# Side-chain swaps in a minibinder against a Verrucomicrobiales thioredoxin family protein

The target is a thioredoxin family protein from Verrucomicrobiales.

Target sequence: MKSRILRWAIATVTLTTPLHAEFRTWTSTEGSKIQAEFVKVENESVTLKLLNGSISTFPESKLSQADQEFIKSSQTTVAAPSASTEKEKPTVPENRKAKWLTRMDKAKQESEETGLPIFVLFTGTTWCPYCIKLEKAVFSEKEFKSYANQHLVLLMLDFGPGGTPNNRRDEKLAKEFGVKGFPTYFLTNSEGKQLASGGYHDGITPSEFAKWVDSNASKS

Starting minibinder: MLSREELAEEVLELLEQFEEVEEKYKQIAEQSEDDDDDEIKKQLGKMAYQLYKQMVSLMQQNGVSAEKIEEFGQVFSQKSYEQLVEFVERLSQ

Predicted starting complex, target first:
């Protein structure tokens, strides 16, 4: 008979209560207990976020009746504290291939989904001599592409001769970021807050660039 | 072979052609909503870059130092026509 599977969760969770999250004890129909924050219920499945940040999803029917009633009242009672966010933990797929996006709103969305910073490049791919040199020295190299797949969301804002904007959206971004010349690039968080800036210099390499990103990505 | 004044005049003529390309690009970009006319805009960008290369070649052929040509490339990348004209005028001094 078996079974001792039931008790593991309870033993591990002594929590230092003072956290901001509304963690509570969830009990399964088999009596096992875990400490977790309610995230959502969808399609008869409950998603909980454990103290270690892990996300767990399972059929709502596996929860005790009391926990099922708690979920039901949370859905029907519009309380200010129902601030449980559905947001999943950011992850970077192992097979991810970074692509050059052209829209900041899409870059922010991918940055939220992956947890990666945004590399915002203001460039002139057809006319700008230093922009062409930077592309050749860094962005076309396999080492950069491999690094970006796991470390960056890529945003390219391409401008015409003399820095002529192609649209009002990109013109507004260049003014907001204070761009004075090309190429100019920035590292931002998922909300578009600038973490670092840079440009071209002779001798720039993919590995120097990767070190620059690593040094600045931790500045959330 | 060109005097400094002749060189500055020849580079300035190329720079004026660059300004014409820039103005055409601007007109098309203002008339386009997002992502339109990419091929025409790409060709205008390539024309602007060819004019840049012609200006650099002309300066190289007439003894302008590599350091000054590097400075020109930096100014050219900074989207300032006024600074480009000032650079070219200094060639005659």
């Amino acid at each position: 008979m078996k079974s001792r599977i039931l008790r593991w969760a309870i033993a591990t969770v002594t929590l230092t209560t003072p956290l901001h999250a509304e963690f509570r004890t969830w009990t399964s129909t088999e009596g096992s207990k875990i400490q977790a924050e309610f995230v959502k219920v969808e399609n008869e499945s409950v998603t909980l976020k454990l103290l270690n940040g892990s996300i767990s999803t399972f059929p709502e029917s596996k929860l005790s009746q009391a926990d099922q009633e708690f979920i039901k009242s949370s859905q029907t009672t519009v309380a200010a504290p129902s601030a449980s966010t559905e947001k999943e933990k950011p992850t970077v797929p192992e097979n991810r291939k970074a692509k050059w996006l052209t829209r900041m709103d899409k870059a922010k969305q991918e940055s939220e989904e992956t947890g990666l910073p945004i590399f915002v490049l203001f460039t002139g791919t057809t006319w700008c001599p230093y922009c062409i040199k930077l592309e050749k020295a860094v962005f076309s190299e396999k080492e950069f592409k491999s690094y970006a797949n796991q470390h960056l969301v890529l945003l390219m804002l391409d401008f015409g001769p003399g820095g002529t904007p192609n649209n009002r959206r990109d013109e507004k971004l260049a003014k907001e970021f204070g761009v004075k010349g090309f190429p100019t690039y920035f590292l931002t968080n998922s909300e578009g807050k600038q973490l670092a800036s840079g440009g071209y210099h002779d001798g720039i390499t993919p590995s120097e660039f990767a070190k620059w990103v690593d040094s600045n990505a931790s500045k959330s | 072979m060109l005097s400094r004044e002749e060189l500055a005049e020849e580079v300035l003529e190329l720079l004026e052609q660059f300004e014409e390309v820039e103005e055409k690009y601007k007109q098309i970009a203002e008339q386009s909503e997002d992502d339109d006319d990419d091929e025409i805009k790409k060709q205008l960008g390539k024309m602007a870059y060819q004019l840049y290369k012609q200006m650099v070649s002309l300066m190289q052929q007439n003894g302008v130092s590599a350091e000054k040509i590097e400075e020109f490339g930096q100014v050219f990348s900074q989207k300032s026509y006024e600074q480009l004209v000032e650079f070219v005028e200094r060639l005659s001094q």

Every structure and effect reported here rests on computational prediction, not on measurement.

## Y49E

Binder Tyr49, in helix 2, lies against the target's Trp127, Pro129 and Ile132. Given Y49E, the mutant is expected to bind far less well than the incumbent, the best design so far and at present the starting one. Glu49 touches only target Thr126, and binder Phe76 loses Trp127. A carboxylate is probably a poor cover for this nonpolar patch.

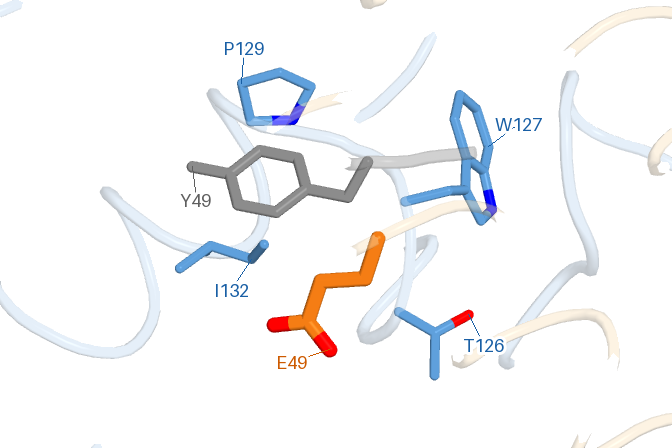
Y49E beside target Thr126, Trp127, Pro129 and Ile132, with the old side chain gray, the new one orange and target residues blue. In every panel, a dashed line is a polar contact in that particular model; the text counts only contacts that most of the models share.

## Y52I/Q74I

Binder Tyr52 (helix 2) rests on target Pro129, and Gln74 (helix 3) on target Tyr130. The pair gives a worse predicted binder. Both isoleucines keep those partners and Ile52 adds Trp127, but binder Phe76 leaves Pro129. Neither swap can be blamed individually.

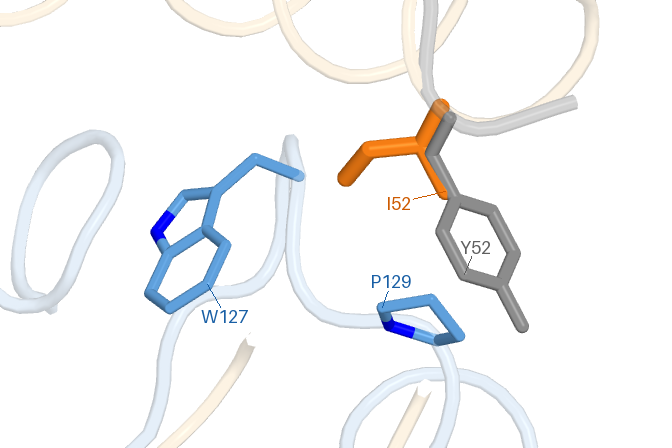
Y52I with target Trp127 and Pro129.

## E22W

Glu22, in binder helix 1, sits against Pro161 in a glycine-rich target loop. Benchmarked against the incumbent, E22W ranks lower for predicted binding. Trp22 hydrogen-bonds to the Pro161 backbone and to Thr164, and also touches Gly162. These added contacts do not explain the decline, though the indole may be too bulky here.

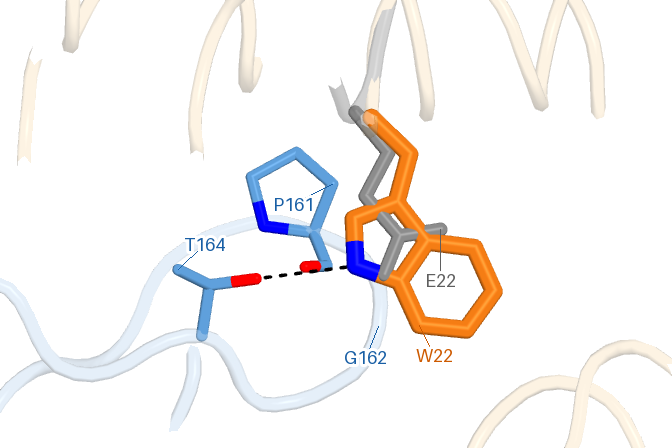
E22W with target Pro161, Gly162 and Thr164.

## E70I

Glu70, in binder helix 3, leans on target Tyr130 and hydrogen-bonds to it through both side chain and backbone, while lying near the like-charged target Asp202. With E70I, binding is expected to fall far short of the incumbent's. Only the backbone bond to Tyr130 survives. The polar side chain apparently offers more than any repulsion from Asp202 costs.

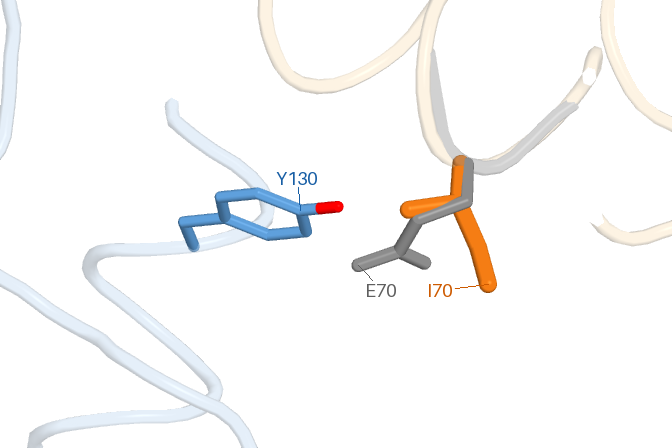
E70I with target Tyr130, the old binder superimposed on the new pose.

## Y25F

Binder Tyr25, in helix 1, lies along target Gly160, Pro161, Thr164 and Asn166, and hydrogen-bonds to Asn166. Y25F yields a weaker binder in the prediction. Phe25 keeps the other loop contacts but loses Asn166, and binder Phe76 parts from Trp127. Since the swap removes only a hydroxyl, that group likely helps anchor the ring to the loop.

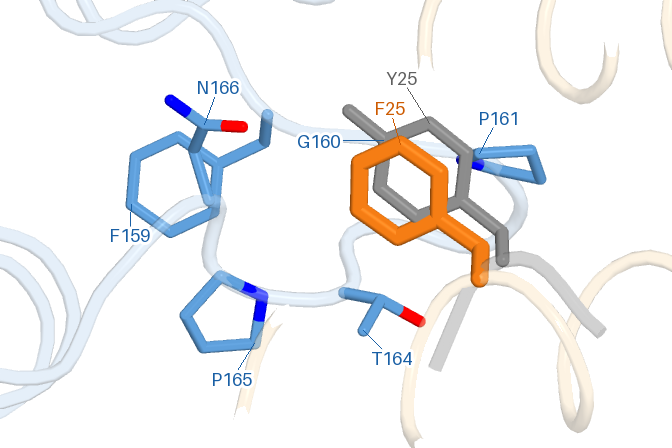
Y25F with target Phe159, Gly160, Pro161, Thr164, Pro165 and Asn166.

## Q74Y

Binder Gln74 touches target Tyr130. Set against the incumbent, Q74Y places lower for computed binding. Tyr74 still meets Tyr130, and binder Asp35 gains salt bridges to target Arg103 and Arg169, but Phe76 loses Trp127. That loss may outweigh the new charge pairs.

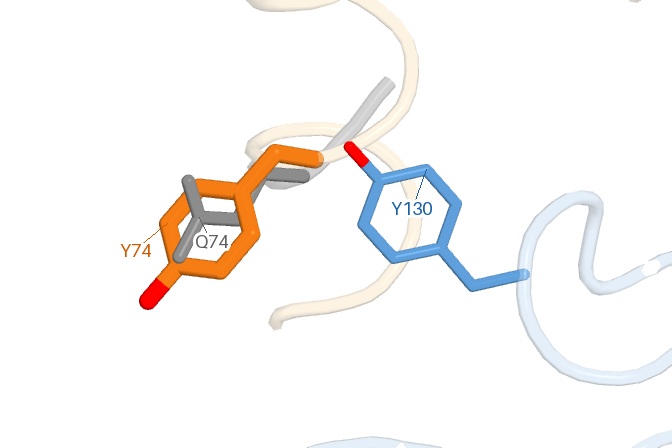
Q74Y with target Tyr130.

## L44I

Leu44, in binder helix 2, only grazes target Pro161. Given L44I, the mutant is expected to roughly equal the incumbent in binding. Ile44 is just as marginal, so rearranging the branches of this side chain probably changes little that the target encounters.

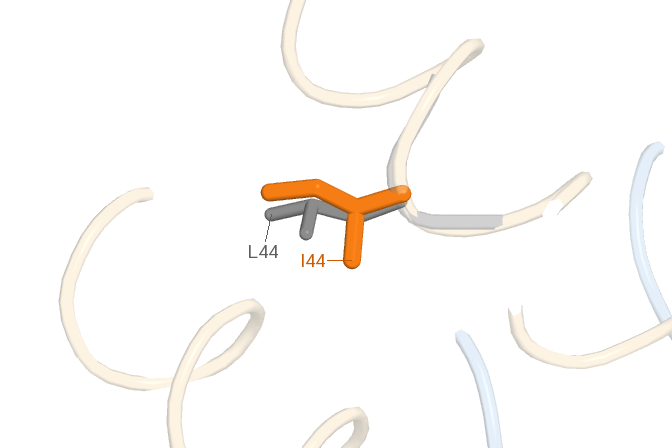
L44I, with no target residue near enough to draw.

## K26Y

Lys26, in binder helix 1, rests against target Thr164. K26Y makes a much worse predicted binder. Tyr26 retains Thr164, while the distant Phe76 loses Trp127. The local contact does not explain so large a drop, although a rigid ring in place of a flexible chain might shift how the binder sits.

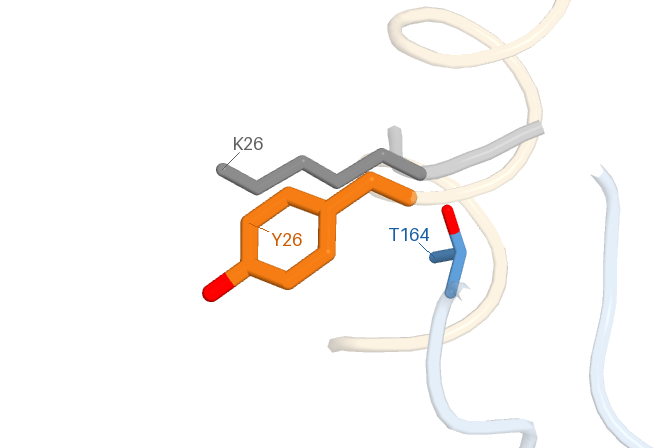
K26Y with target Thr164.

## E9D

Glu9, early in binder helix 1, has no lasting contact with the target. Compared with the incumbent, E9D ranks about equally for predicted binding. Asp9 also stays clear of the target and keeps the same charge, which likely explains the indifference.

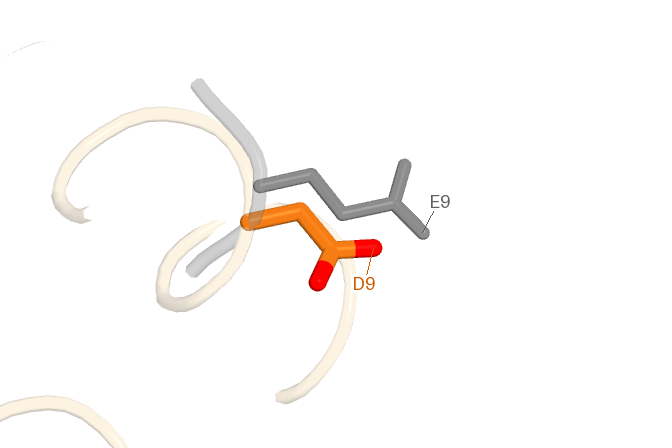
E9D, with no target residue within drawing range.

## Y49L

Binder Tyr49 spans target Trp127, Pro129 and Ile132. With Y49L, the mutant is expected to fall short of the incumbent in binding. Leu49 holds Trp127 and Ile132 but misses Pro129, and binder Phe18 loses Pro161. The penalty is milder than with glutamate, suggesting that nonpolar character does part of the job and the ring's breadth completes it.

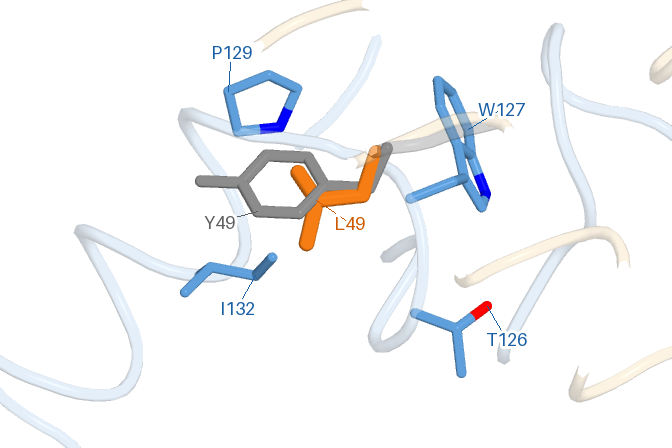
Y49L with target Thr126, Trp127, Pro129 and Ile132.

## G45S/E70D

Gly45, in binder helix 2, skims target Thr126, Trp127 and Pro161, while Glu70 bonds to target Tyr130. Together the swaps give a far weaker predicted binder. Ser45 hydrogen-bonds to Thr126, and Asp70 bonds to Tyr130 and forms a salt bridge with Lys133, yet binder Phe76 loses Trp127. Serine may crowd a close approach, but this mutant cannot separate the two swaps.

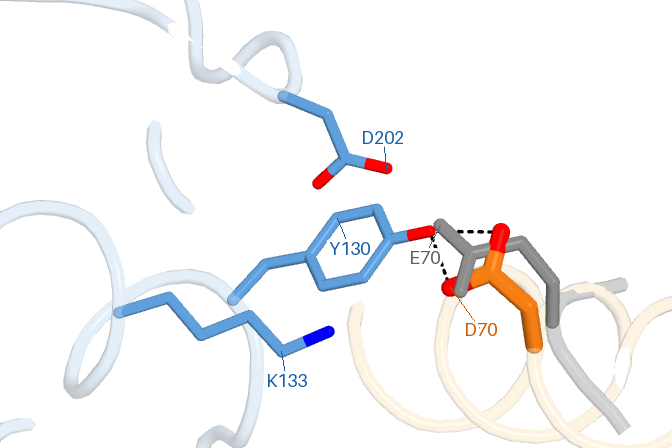
E70D with target Tyr130, Lys133 and Asp202.

## K42R/G45S

Lys42, in binder helix 2, just brushes target Thr126, about a turn from Gly45 and its light contacts with Thr126, Trp127 and Pro161. Benchmarked against the incumbent, this mutant ranks far lower for predicted binding. Its placement on the target is too uncertain for contacts to be read. G45S has now featured in two large declines, which casts suspicion on it without isolating it.

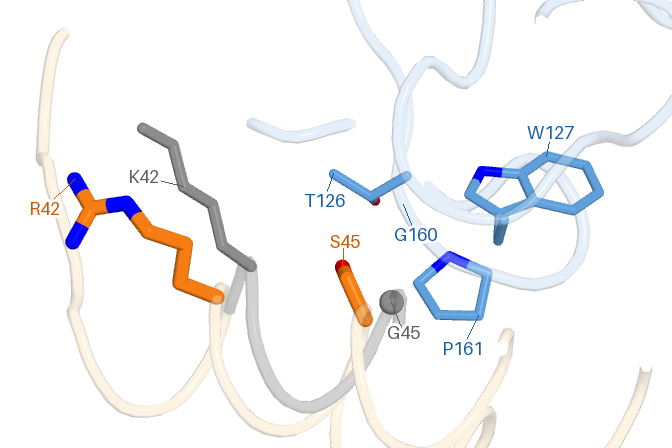
G45S and K42R with target Thr126, Trp127, Gly160 and Pro161.

## E22Q

Binder Glu22 contacts target Pro161 without hydrogen-bonding to it. Given E22Q, the mutant is expected to surpass the incumbent in binding, and it becomes the new incumbent. Gln22 stays on Pro161 and bonds to its backbone. Elsewhere, binder Asp35 pairs with Arg103, Glu70 pairs with Lys133, and Ser77 bonds to the Tyr130 backbone.

An amide can donate a hydrogen bond to a backbone carbonyl, which a carboxylate cannot. Tryptophan also bonded to this backbone, so the gain probably depends on supplying a donor without extra bulk.

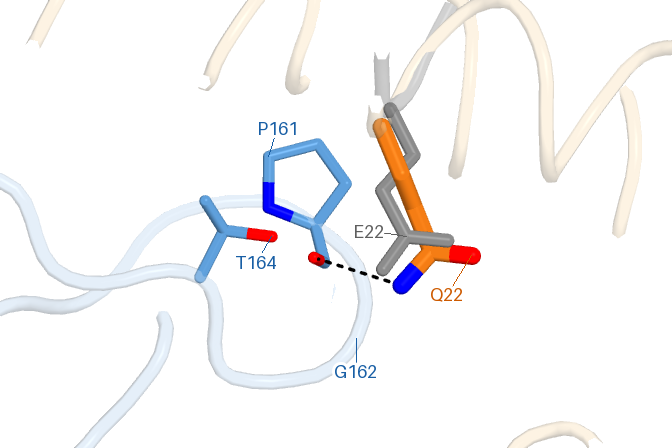
E22Q with target Pro161, Gly162 and Thr164.

## Q74Y/K79A

In the E22Q incumbent, binder Gln74 touches target Tyr130. Lys79, in the loop after helix 3, no longer holds the contacts it began with. The double swap gives a better predicted binder and is carried forward with E22Q. Tyr74 stays on Tyr130, Ala79 nestles against target Gly162 and Phe182, and Gln22 moves its backbone bond from Pro161 to Gly162.

A methyl group may fit between these target loops more readily than a long, charged chain. Q74Y alone was unfavorable in the starting design, but the background has changed, so the credit cannot be divided.

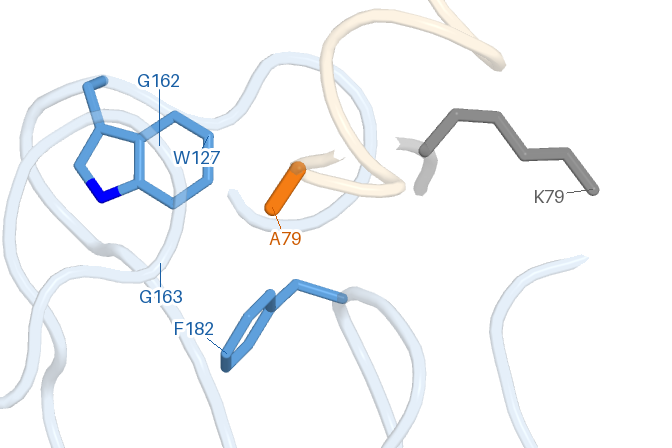
K79A with target Trp127, Gly162, Gly163 and Phe182, the old binder superimposed on the new pose.

## E70D

Binder Glu70 now hydrogen-bonds to target Tyr130 and pairs with Lys133, still near Asp202. Set against the incumbent, E70D ranks about level for computed binding and is not kept. Asp70 gives up the Tyr130 bond but retains the salt bridge. Taken with E70I, this suggests that the carboxylate matters more than its reach. It also points further toward G45S as the liability in G45S/E70D, though the backgrounds differ.

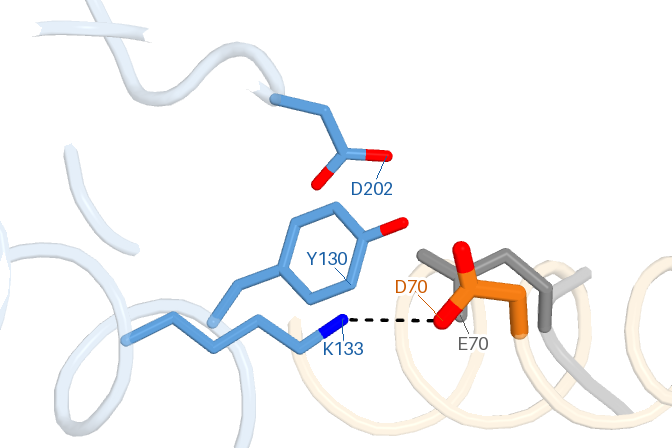
E70D with target Tyr130, Lys133 and Asp202.

## E13K

Glu13, in binder helix 1, makes no persistent target contact. With E13K, the mutant is expected to bind about as well as the incumbent, which stays in place. Lys13 is equally detached, so even a charge reversal seems to go unnoticed here.

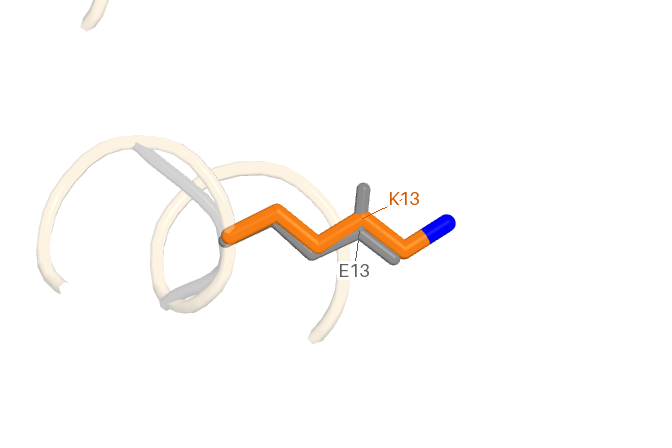
E13K, with no target residue close enough to show.

## K41Q/A79K

Lys41, in binder helix 2, hydrogen-bonds to target Asn166, and Ala79 sits against target Gly162 and Phe182. These swaps produce a much weaker predicted binder. Gln41 keeps the Asn166 bond, but Lys79 finds no stable partner. Binder Gln22 shifts back to Pro161, Asp35 loses its salt bridge to Arg169, and Glu70 loses its bond to Tyr130. This fits a preference for alanine at 79, although removing the charge at 41 may contribute.

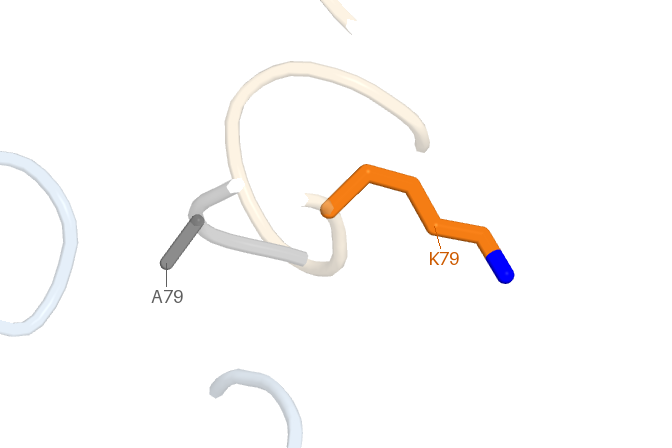
A79K, the old binder superimposed on the new pose, with no target residue near enough to draw.

## Y52L

Binder Tyr52 lies on target Pro129, alongside Tyr49. Benchmarked against the incumbent, Y52L ranks far lower for predicted binding. Leu52 still touches Pro129, but Tyr49 no longer does. Isoleucine at 52 likewise came with a neighbor, Phe76, leaving Pro129, so the tyrosine may help organize the aromatic cluster around this proline.

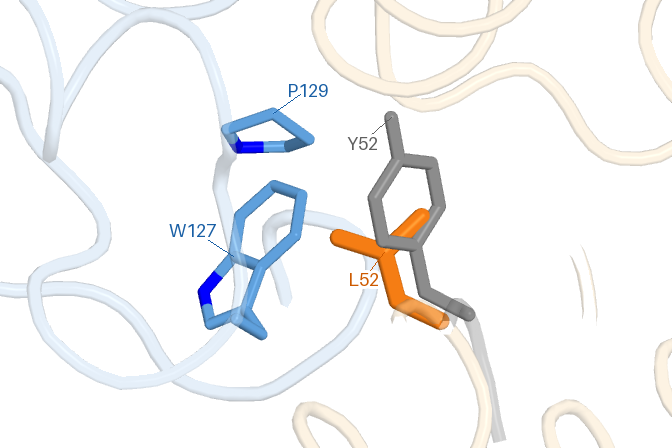
Y52L with target Trp127 and Pro129.

## The resulting design

The best design overall carries E22Q/Q74Y/K79A. Its modelled interface is confident, and it is predicted to bind far better than the starting minibinder.

Final sequence: MLSREELAEEVLELLEQFEEVQEKYKQIAEQSEDDDDDEIKKQLGKMAYQLYKQMVSLMQQNGVSAEKIEEFGYVFSQASYEQLVEFVERLSQ

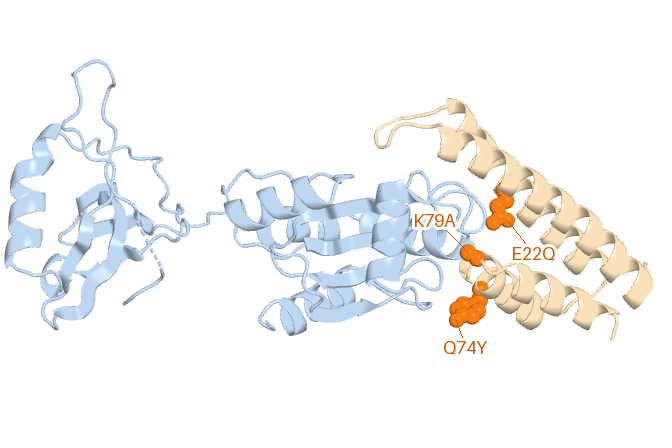
The final complex, with the target pale blue, the binder pale orange and side chains that differ from the start as orange spheres.

## What this target wants

The predictions favor aromatic cover for the target's Trp127, Pro129 and Ile132, supplied by binder Tyr49, Tyr52 and Phe76. Aliphatic replacements at 49 or 52 fare worse, as does an acid at 49. Phe76 itself is never swapped, but its separation from Trp127 accompanies several declines.

Along the target loop from Gly160 to Asn166, they favor well-placed hydrogen bonds: a compact, neutral donor at binder position 22 for the exposed backbone, and the Tyr25 hydroxyl for Asn166, which Lys41 also engages. Tryptophan at 22 and tyrosine at 26 are best avoided.

Near target Tyr130 and Lys133, binder position 70 prefers a carboxylate of either length. Ala79 appears to suit target Gly162 and Phe182, and Gly45 is safest left as glycine, though the evidence for both comes from paired swaps. Tyr74 is supported only in company with Gln22 and Ala79. The swaps at peripheral positions 9, 13 and 44 make little difference, and extra hydrogen bonds or salt bridges do not by themselves promise better predicted binding.